# Mutating a minibinder against a DUF1330 protein

A tryptophan set in a loop is the most distinctive residue of this site, which is otherwise mostly strand. The target is a DUF1330 domain-containing protein from Pseudomonadota, and the binder is a 92-residue miniprotein. All structures and outcomes here are computed rather than measured, so they may be mistaken.

Target sequence: MHLIEILLPLRDADGEAFPAEYYDDLAQHLTDKFGGVTSFLRAPAEGRWHGGGATQREDIAVMEVMARSFDREWWAALKNELTAKFRQEELIVRCQMVELL

Starting binder: GKVTKKEGRAFARQLAKNFKKQYGIKSDVEIKEAFLMKDDDGNTMVSIRVSFMAPAPNKKGEIAPQEQGARVTANVKDLDNMDVRPPIKVYN

Backbone model:
């Protein structure tokens, strides 16, 4: 099994939140292709995110996909699309092999 | 030394206990998913996805029990030294 993690900004360079549709559309796309997605979108009702020791890492959402295979071309295309959509230089997409327990 | 699935599940349960203690979570921490993996140095890591109830601001800004989730990962030989994603704050 492959665990794929997508690290997404919560705010643009001006401190404005991205439209919620950006996250909802991506979650739906991943669900359609892989059968599910786990999202760690920090709930809007929380106070300060000071864990982890880095202030700007507190502005990150995480989406996780479990897949039997890792199509490098497909993921590279998605990464490029998301990089443009979120106006980043490069988004982080990580892939790790895992053994389910 | 290959870690068996039974040993991996024991590491997962211990990691959840350590996470609960380290973050002062008073509710039960439920393991929703657990896996083993290797880091870049070949160390065996255990990773769990957890769900728990803990005080946090609601939509009105009031501190109330809220369902929260996280991924917690640690070396099986050092279960007190964990990586938690996303960062967690608990309002006790």
């Amino acid at each position: 099994m492959h665990l794929i993690e997508i690290l997404l900004p919560l705010r643009d360079a001006d401190g404005e939140a991205f439209p919620a549709e950006y996250y909802d559309d991506l979650a739906q796309h991943l669900t359609d292709k892989f059968g599910g997605v786990t999202s760690f979108l920090r709930a809007p009702a929380e106070g300060r995110w000071h864990g982890g020791g880095a202030t700007q890492r507190e502005d990150i959402a995480v989406m996780e996909v479990m897949a039997r295979s890792f199509d490098r071309e497909w993921w590279a295309a998605l990464k490029n699309e998301l990089t443009a959509k979120f106006r980043q230089e490069e988004l982080i997409v990580r892939c790790q092999m895992v053994e389910l327990l | 030394g290959k870690v068996t699935k039974k040993e991996g599940r024991a590491f997962a349960r211990q990691l959840a206990k350590n996470f609960k203690k380290q973050y002062g979570i008073k509710s039960d921490v439920e393991i929703k998913e657990a896996f083993l993996m290797k880091d870049d140095d070949g160390n065996t890591m255990v990773s769990i996805r957890v769900s728990f109830m803990a005080p946090a601001p609601n939509k009105k800004g009031e501190i109330a029990p809220q369902e929260q989730g996280a991924r917690v990962t640690a070396n099986v030989k050092d279960l007190d030294n964990m990586d938690v994603r996303p960062p967690i704050k608990v309002y006790n």

Initially, binder Ala34 and Leu36 form backbone hydrogen bonds with target Leu101 and Glu99, while binder Phe35 rests on target Leu3, Val98 and Leu100. Binder Arg71 and Arg85 form salt bridges with target Glu64 and Glu5, respectively. Each design mutates the parent sequence, meaning the best binder so far, and is compared with it.

Design 1. p.Val46Ile/p.Lys89Phe leaves predicted affinity about unchanged. In the binder's fifth strand, Lys89 only grazes target Arg42, whereas Phe89 lies against Arg42, Ala43, Pro44, Gly47 and Trp49. Binder Ile46 brushes target Leu101. The added contact brings no evident benefit, and the parent sequence stays.

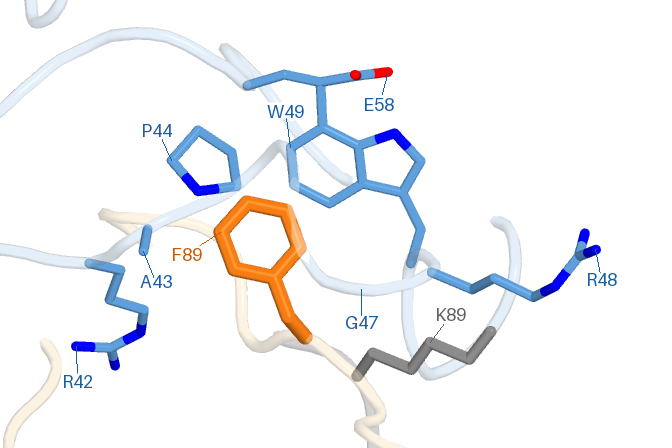
p.Lys89Phe near target Arg42 and Trp49, with the old side chain gray, the new one orange and target residues blue. Dashes in these pictures mark polar contacts in a single prediction; only those that persist from model to model count as bonds in the text.

Design 2. p.Ala56Met/p.Asn58Asp ranks higher and becomes the parent sequence. Neither new residue, both in the second strand, touches the target consistently, and binder position 58 loses its faint contact with target Ala45. The contacts do not explain the gain.

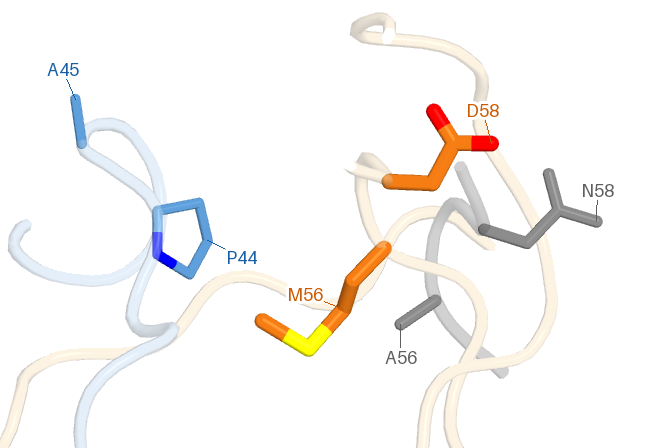
p.Ala56Met/p.Asn58Asp with target Pro44 and Ala45.

Design 3. p.Met37Leu/p.Arg85Trp is predicted to weaken binding. Binder Leu37 meets target Gln96 and Val98 more loosely than methionine does. In the fourth strand, Trp85 leans on target Ile60 and Val62 but cannot keep arginine's salt bridge to Glu5. Either loss could matter, and both mutations are dropped.

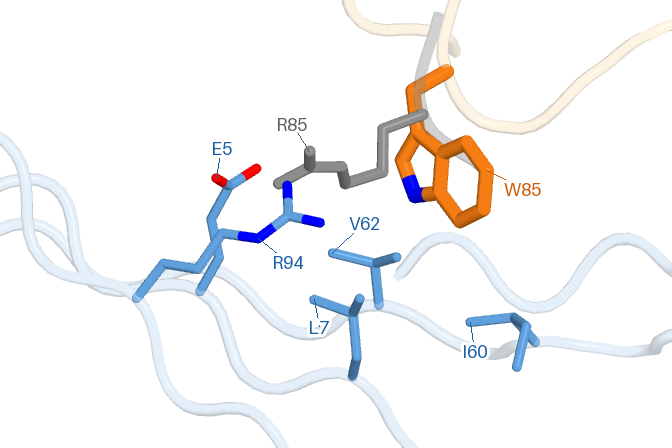
p.Arg85Trp among target Glu5, Ile60 and Val62.

Design 4. With p.Glu33Gln/p.Arg85Trp, predicted affinity decreases. Binder Gln33 removes a negative charge near target Glu64, which should help. However, Trp85 again gives up the bridge to target Glu5, and binder Pro86 leaves target Val62. These shared losses may explain why neither this design nor the previous one is kept.

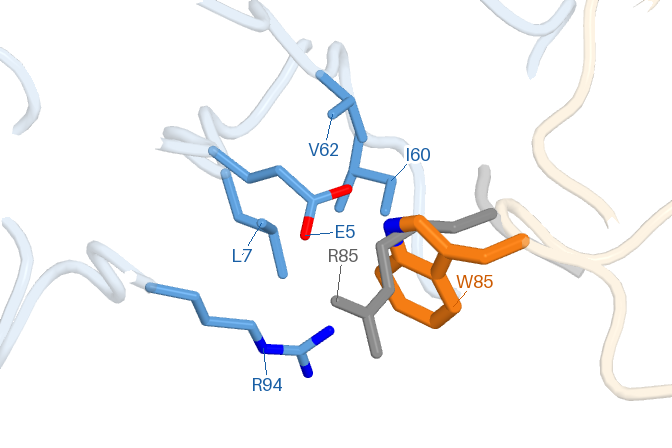
p.Arg85Trp with target Glu5, Leu7 and Val62.

Design 5. p.Glu33Gln/p.Arg49Met/p.Arg85Trp ranks far lower and is discarded. Binder Met49 covers target Thr38 and Phe40 as arginine does, and Trp85 also reaches Phe40. Only p.Arg49Met distinguishes this from design 4, so it appears costly in this setting, though the contacts do not show why.

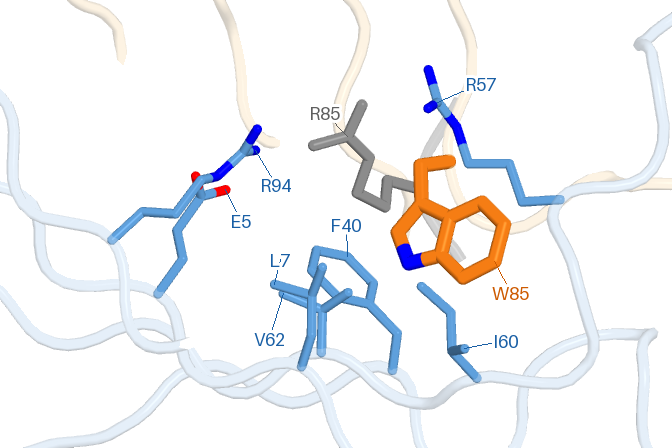
p.Arg85Trp beside target Glu5, Phe40, Ile60 and Val62.

Design 6. p.Arg49Met/p.Arg85Trp is computed to be strongly unfavorable and is set aside. The binder cannot be placed reliably, so its new contacts are unknown. Removing both arginines, one lying over target Thr38 and Phe40 and the other paired with Glu5, may leave this arrangement poorly anchored.

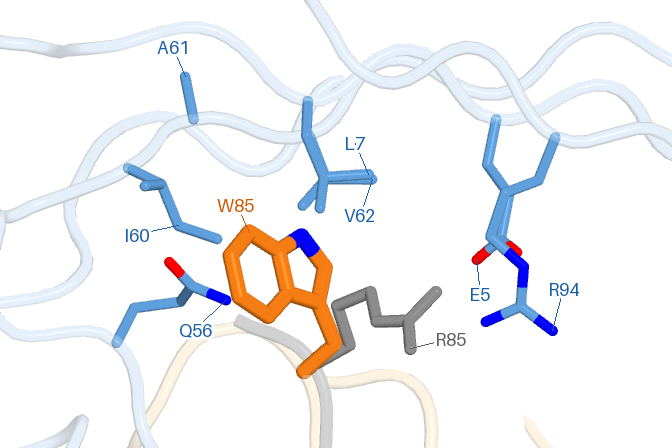
p.Arg85Trp laid onto the parent's pose, near target Glu5, Ile60 and Val62.

Design 7. p.Arg9Tyr/p.Gln68Asp ranks lower, so the parent sequence stands. Binder Tyr9, in the first helix, settles against target Leu101, and Asp68 forms salt bridges with target Arg42 and Arg57. Yet the binder shifts and its Lys5 loses Leu101, perhaps offsetting these attractive pairings.

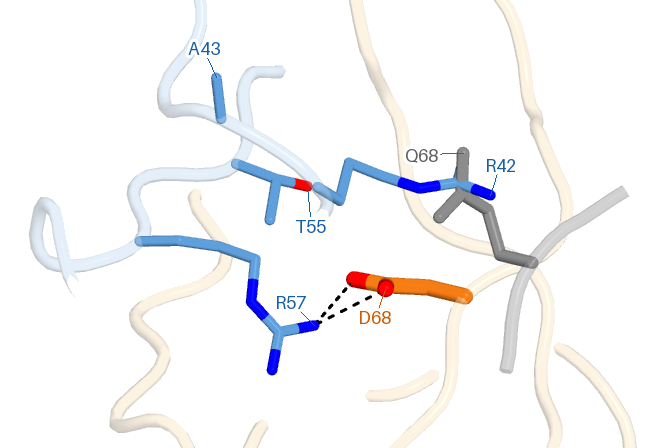
p.Gln68Asp with target Arg42 and Arg57.

Design 8. For p.Arg49Met/p.Arg85Trp/p.Pro87Leu, predicted affinity increases greatly, and this becomes the parent sequence. Binder Pro87, in a loop, only skims target Ile60; Leu87 instead joins Met49 and Trp85 around target Phe40. The binder repositions, bringing its Phe19 and Tyr23 against target Trp49. Only p.Pro87Leu separates this from design 6, so it makes the difference in this background. Replacing proline plausibly frees the backbone while adding a nonpolar partner for Phe40.

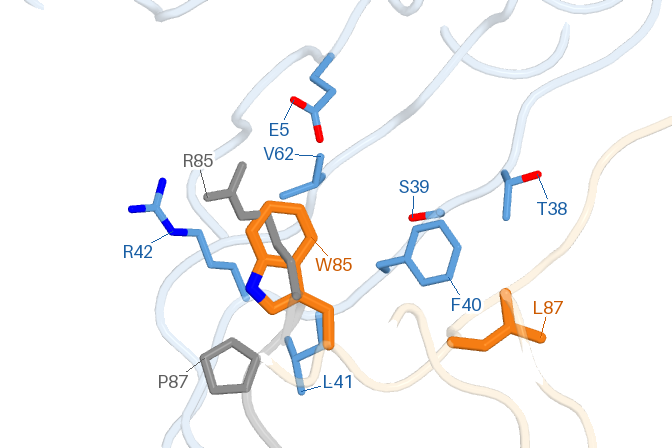
p.Arg85Trp/p.Pro87Leu near target Phe40, Arg42 and Val62.

Design 9. p.Leu36Phe/p.Pro86Trp is computed to be unfavorable and is not retained. Binder Phe36 preserves leucine's contacts. Trp86 keeps the backbone bond to target Leu41 and adds a hydrogen bond to Ala43, but no longer nestles against Leu41. Binder Phe19 and Tyr23 lose target Trp49, suggesting that the bulky ring crowds this region.

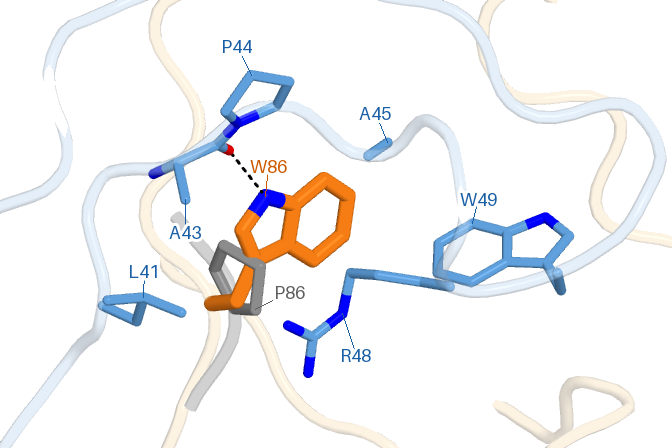
p.Pro86Trp among target Leu41, Ala43, Arg48 and Trp49.

Design 10. p.Arg9Ser/p.Phe52Arg is predicted to weaken binding sharply and is dropped. Binder position 9 stays marginal to target Leu101. In the second strand, Phe52 lies against target Trp49, but Arg52 finds no lasting partner. The binder moves, and its Ala54 also leaves Trp49. Losing the aromatic contact is the likelier cause.

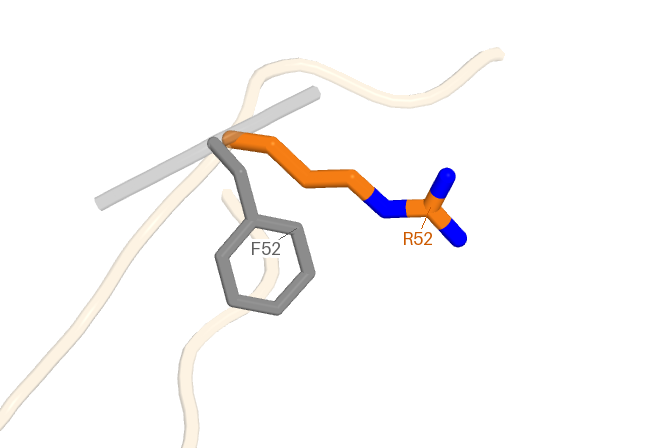
p.Phe52Arg with the old binder laid onto the new pose and no target residue near enough to draw.

Design 11. p.Met56Gln/p.Tyr91Ile ranks much lower and is not kept. Binder Met56, which now touches target Trp49, gives way to a glutamine that hydrogen-bonds to the Arg48 backbone. Binder Ile91 keeps the backbone bond to target Val37 but trades Ala27 for Thr31. Reduced cover of Trp49, the missing tyrosine ring, or both may be responsible.

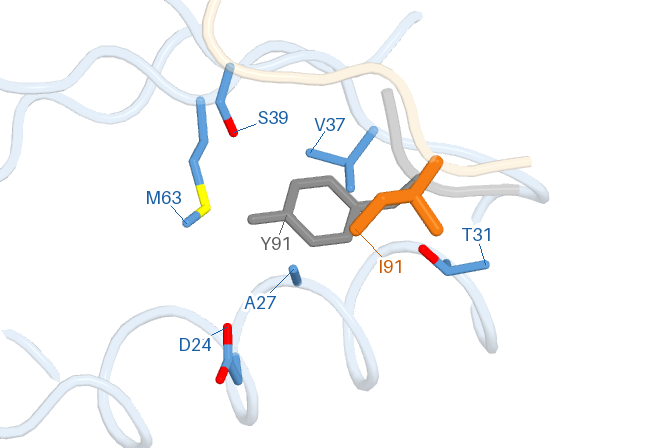
p.Tyr91Ile near target Ala27, Thr31 and Val37.

Design 12. p.Met37Leu/p.Ile88Leu/p.Asn92Gln ranks about level with the parent sequence, which stays. Binder Leu88 reproduces isoleucine's backbone bond to target Ser39 and its fit against Phe40 and Leu41. Binder Leu37 loosens from target Val98, and Gln92 remains peripheral. These conservative swaps seem tolerated.

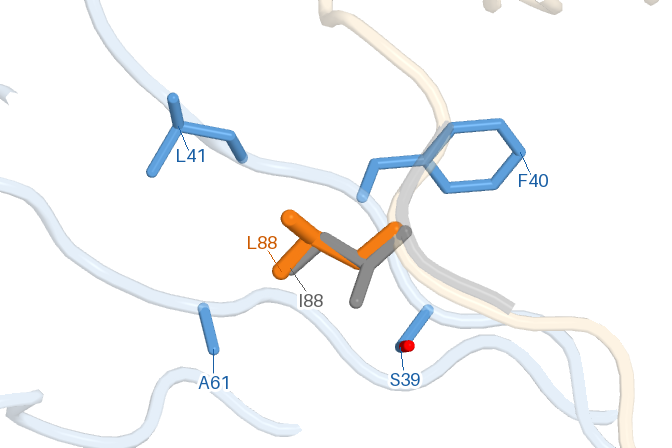
p.Ile88Leu against target Ser39, Phe40 and Leu41.

Design 13. Predicted affinity decreases with p.Trp85Tyr/p.Val90Tyr, and neither is carried forward. Binder Trp85 spans target Phe40, Arg42 and Val62, whereas the smaller Tyr85 holds only Arg42. Binder Tyr90 gains firmer contact with target Thr38, apparently too little to compensate.

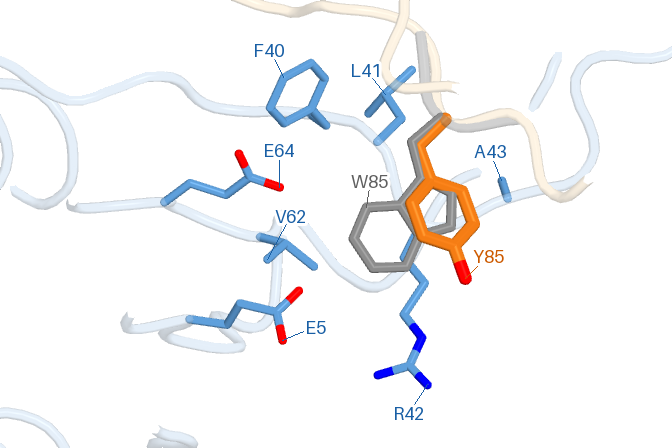
p.Trp85Tyr near target Phe40, Arg42 and Val62.

Design 14. p.Glu33Thr/p.Ala54Ser/p.Lys89Ile is computed to be highly unfavorable and is discarded. Binder Thr33 loses a faint contact with target Met66, Ser54 adds a hydrogen bond to the target Trp49 backbone, and Ile89 keeps the backbone bond to target Ser39. Binder Met37 and Pro86 slip off target Val98 and Leu41, respectively, but no single mutation clearly explains so large a drop.

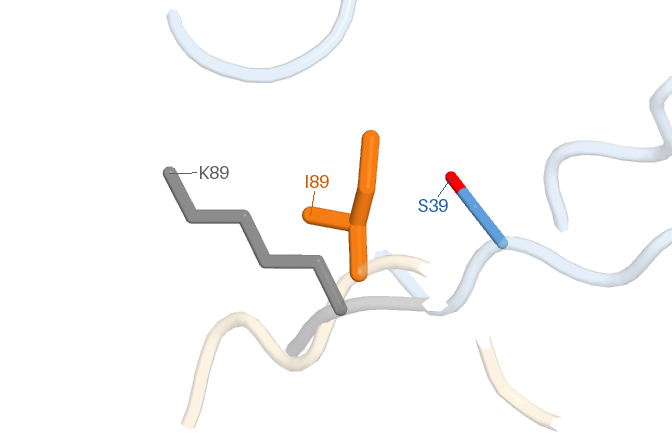
p.Lys89Ile beside target Ser39.

Design 15. p.Phe35Asn/p.Ile88Asn is predicted to weaken binding, leaving the parent sequence in place. In the first strand, Asn35 retains target Val98 and Leu100 but loses phenylalanine's reach to Leu3 and Met66. Binder Asn88 adds a hydrogen bond to target Ser39, and Lys89 gains a salt bridge with target Asp24. These probably fail to repay placing polar amides against nonpolar surfaces.

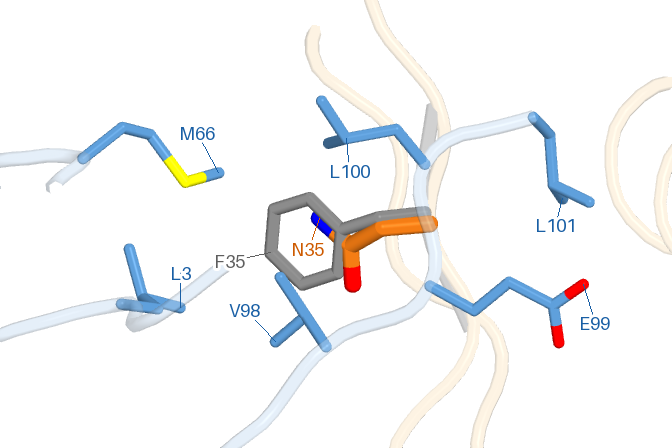
p.Phe35Asn among target Leu3, Met66, Val98 and Leu100.

Design 16. p.Lys38Thr/p.Lys89Glu ranks far lower and is dropped. Binder position 38 touches the target only lightly either way. Glu89 loses the backbone bond to target Ser39 and, with the binder displaced, pairs with target Arg42 while sitting near Glu5 and Glu64. Altered strand pairing and charge repulsion may both contribute, and binder Val84 also leaves target Trp49.

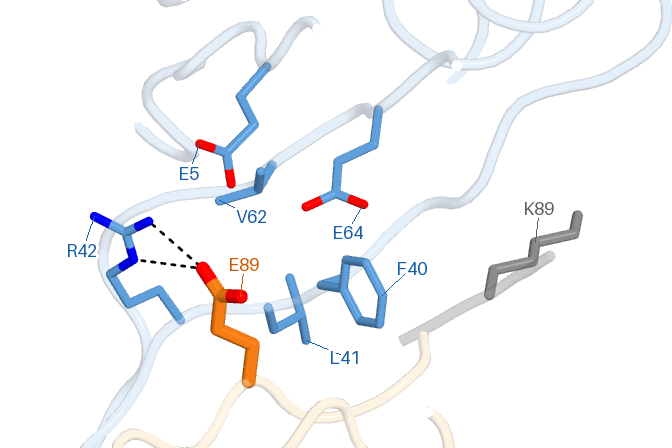
p.Lys89Glu with the old binder laid onto the new pose, near target Glu5, Arg42 and Glu64.

Design 17. With p.Ala34Tyr/p.Phe35Leu, predicted affinity decreases steeply, and the parent sequence remains. No dependable binding arrangement emerges. Tyrosine may be too large where binder Ala34 bonds to target Leu101, and leucine may underfill the patch beneath binder Phe35, but the two effects cannot be separated.

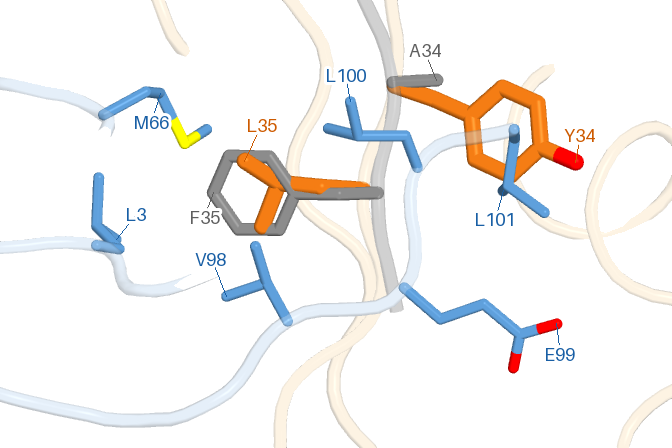
p.Ala34Tyr/p.Phe35Leu laid onto the parent's pose, near target Leu3, Val98, Leu100 and Leu101.

The best overall is design 8, which carries p.Arg49Met/p.Ala56Met/p.Asn58Asp/p.Arg85Trp/p.Pro87Leu. It ranks far above the starting binder, and its interface is modelled with confidence.

Final binder: GKVTKKEGRAFARQLAKNFKKQYGIKSDVEIKEAFLMKDDDGNTMVSIMVSFMAPMPDKKGEIAPQEQGARVTANVKDLDNMDVWPLIKVYN

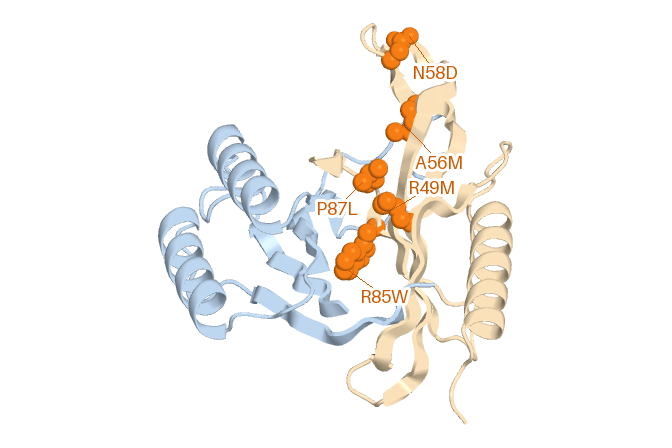
The final complex, with the target pale blue, the binder pale orange and the mutated side chains as orange spheres.

The predictions favor a binder that pairs with two target strands. Binder Ala34 and Leu36 bond to the backbone of target Leu101 and Glu99, while binder Pro86, Ile88, Lys89 and Tyr91 run along target Leu41, Ser39 and Val37.

They also favor nonpolar cover in three places. Target Phe40 takes binder Met49, Trp85 and Leu87, a set favorable together although Met49 and Trp85 fare badly without Leu87. Target Trp49 is surrounded by binder residues including Phe19, Tyr23, Phe52, Met56 and Pro86. The patch of target Leu3, Met66, Val98 and Leu100 suits phenylalanine at binder position 35. Binder position 88 accepts isoleucine or leucine, and binder Arg71 supplies a positive partner for target Glu64.

Because the mutations come in groups, the cautions are inferences. The predictions disfavor added bulk at binder positions 34 and 86, smaller side chains at 35, 85 and 91, polar replacements at 52, 56 and 88, and an acid at 89. New hydrogen bonds or salt bridges do not appear to be worth the loss of existing nonpolar contacts.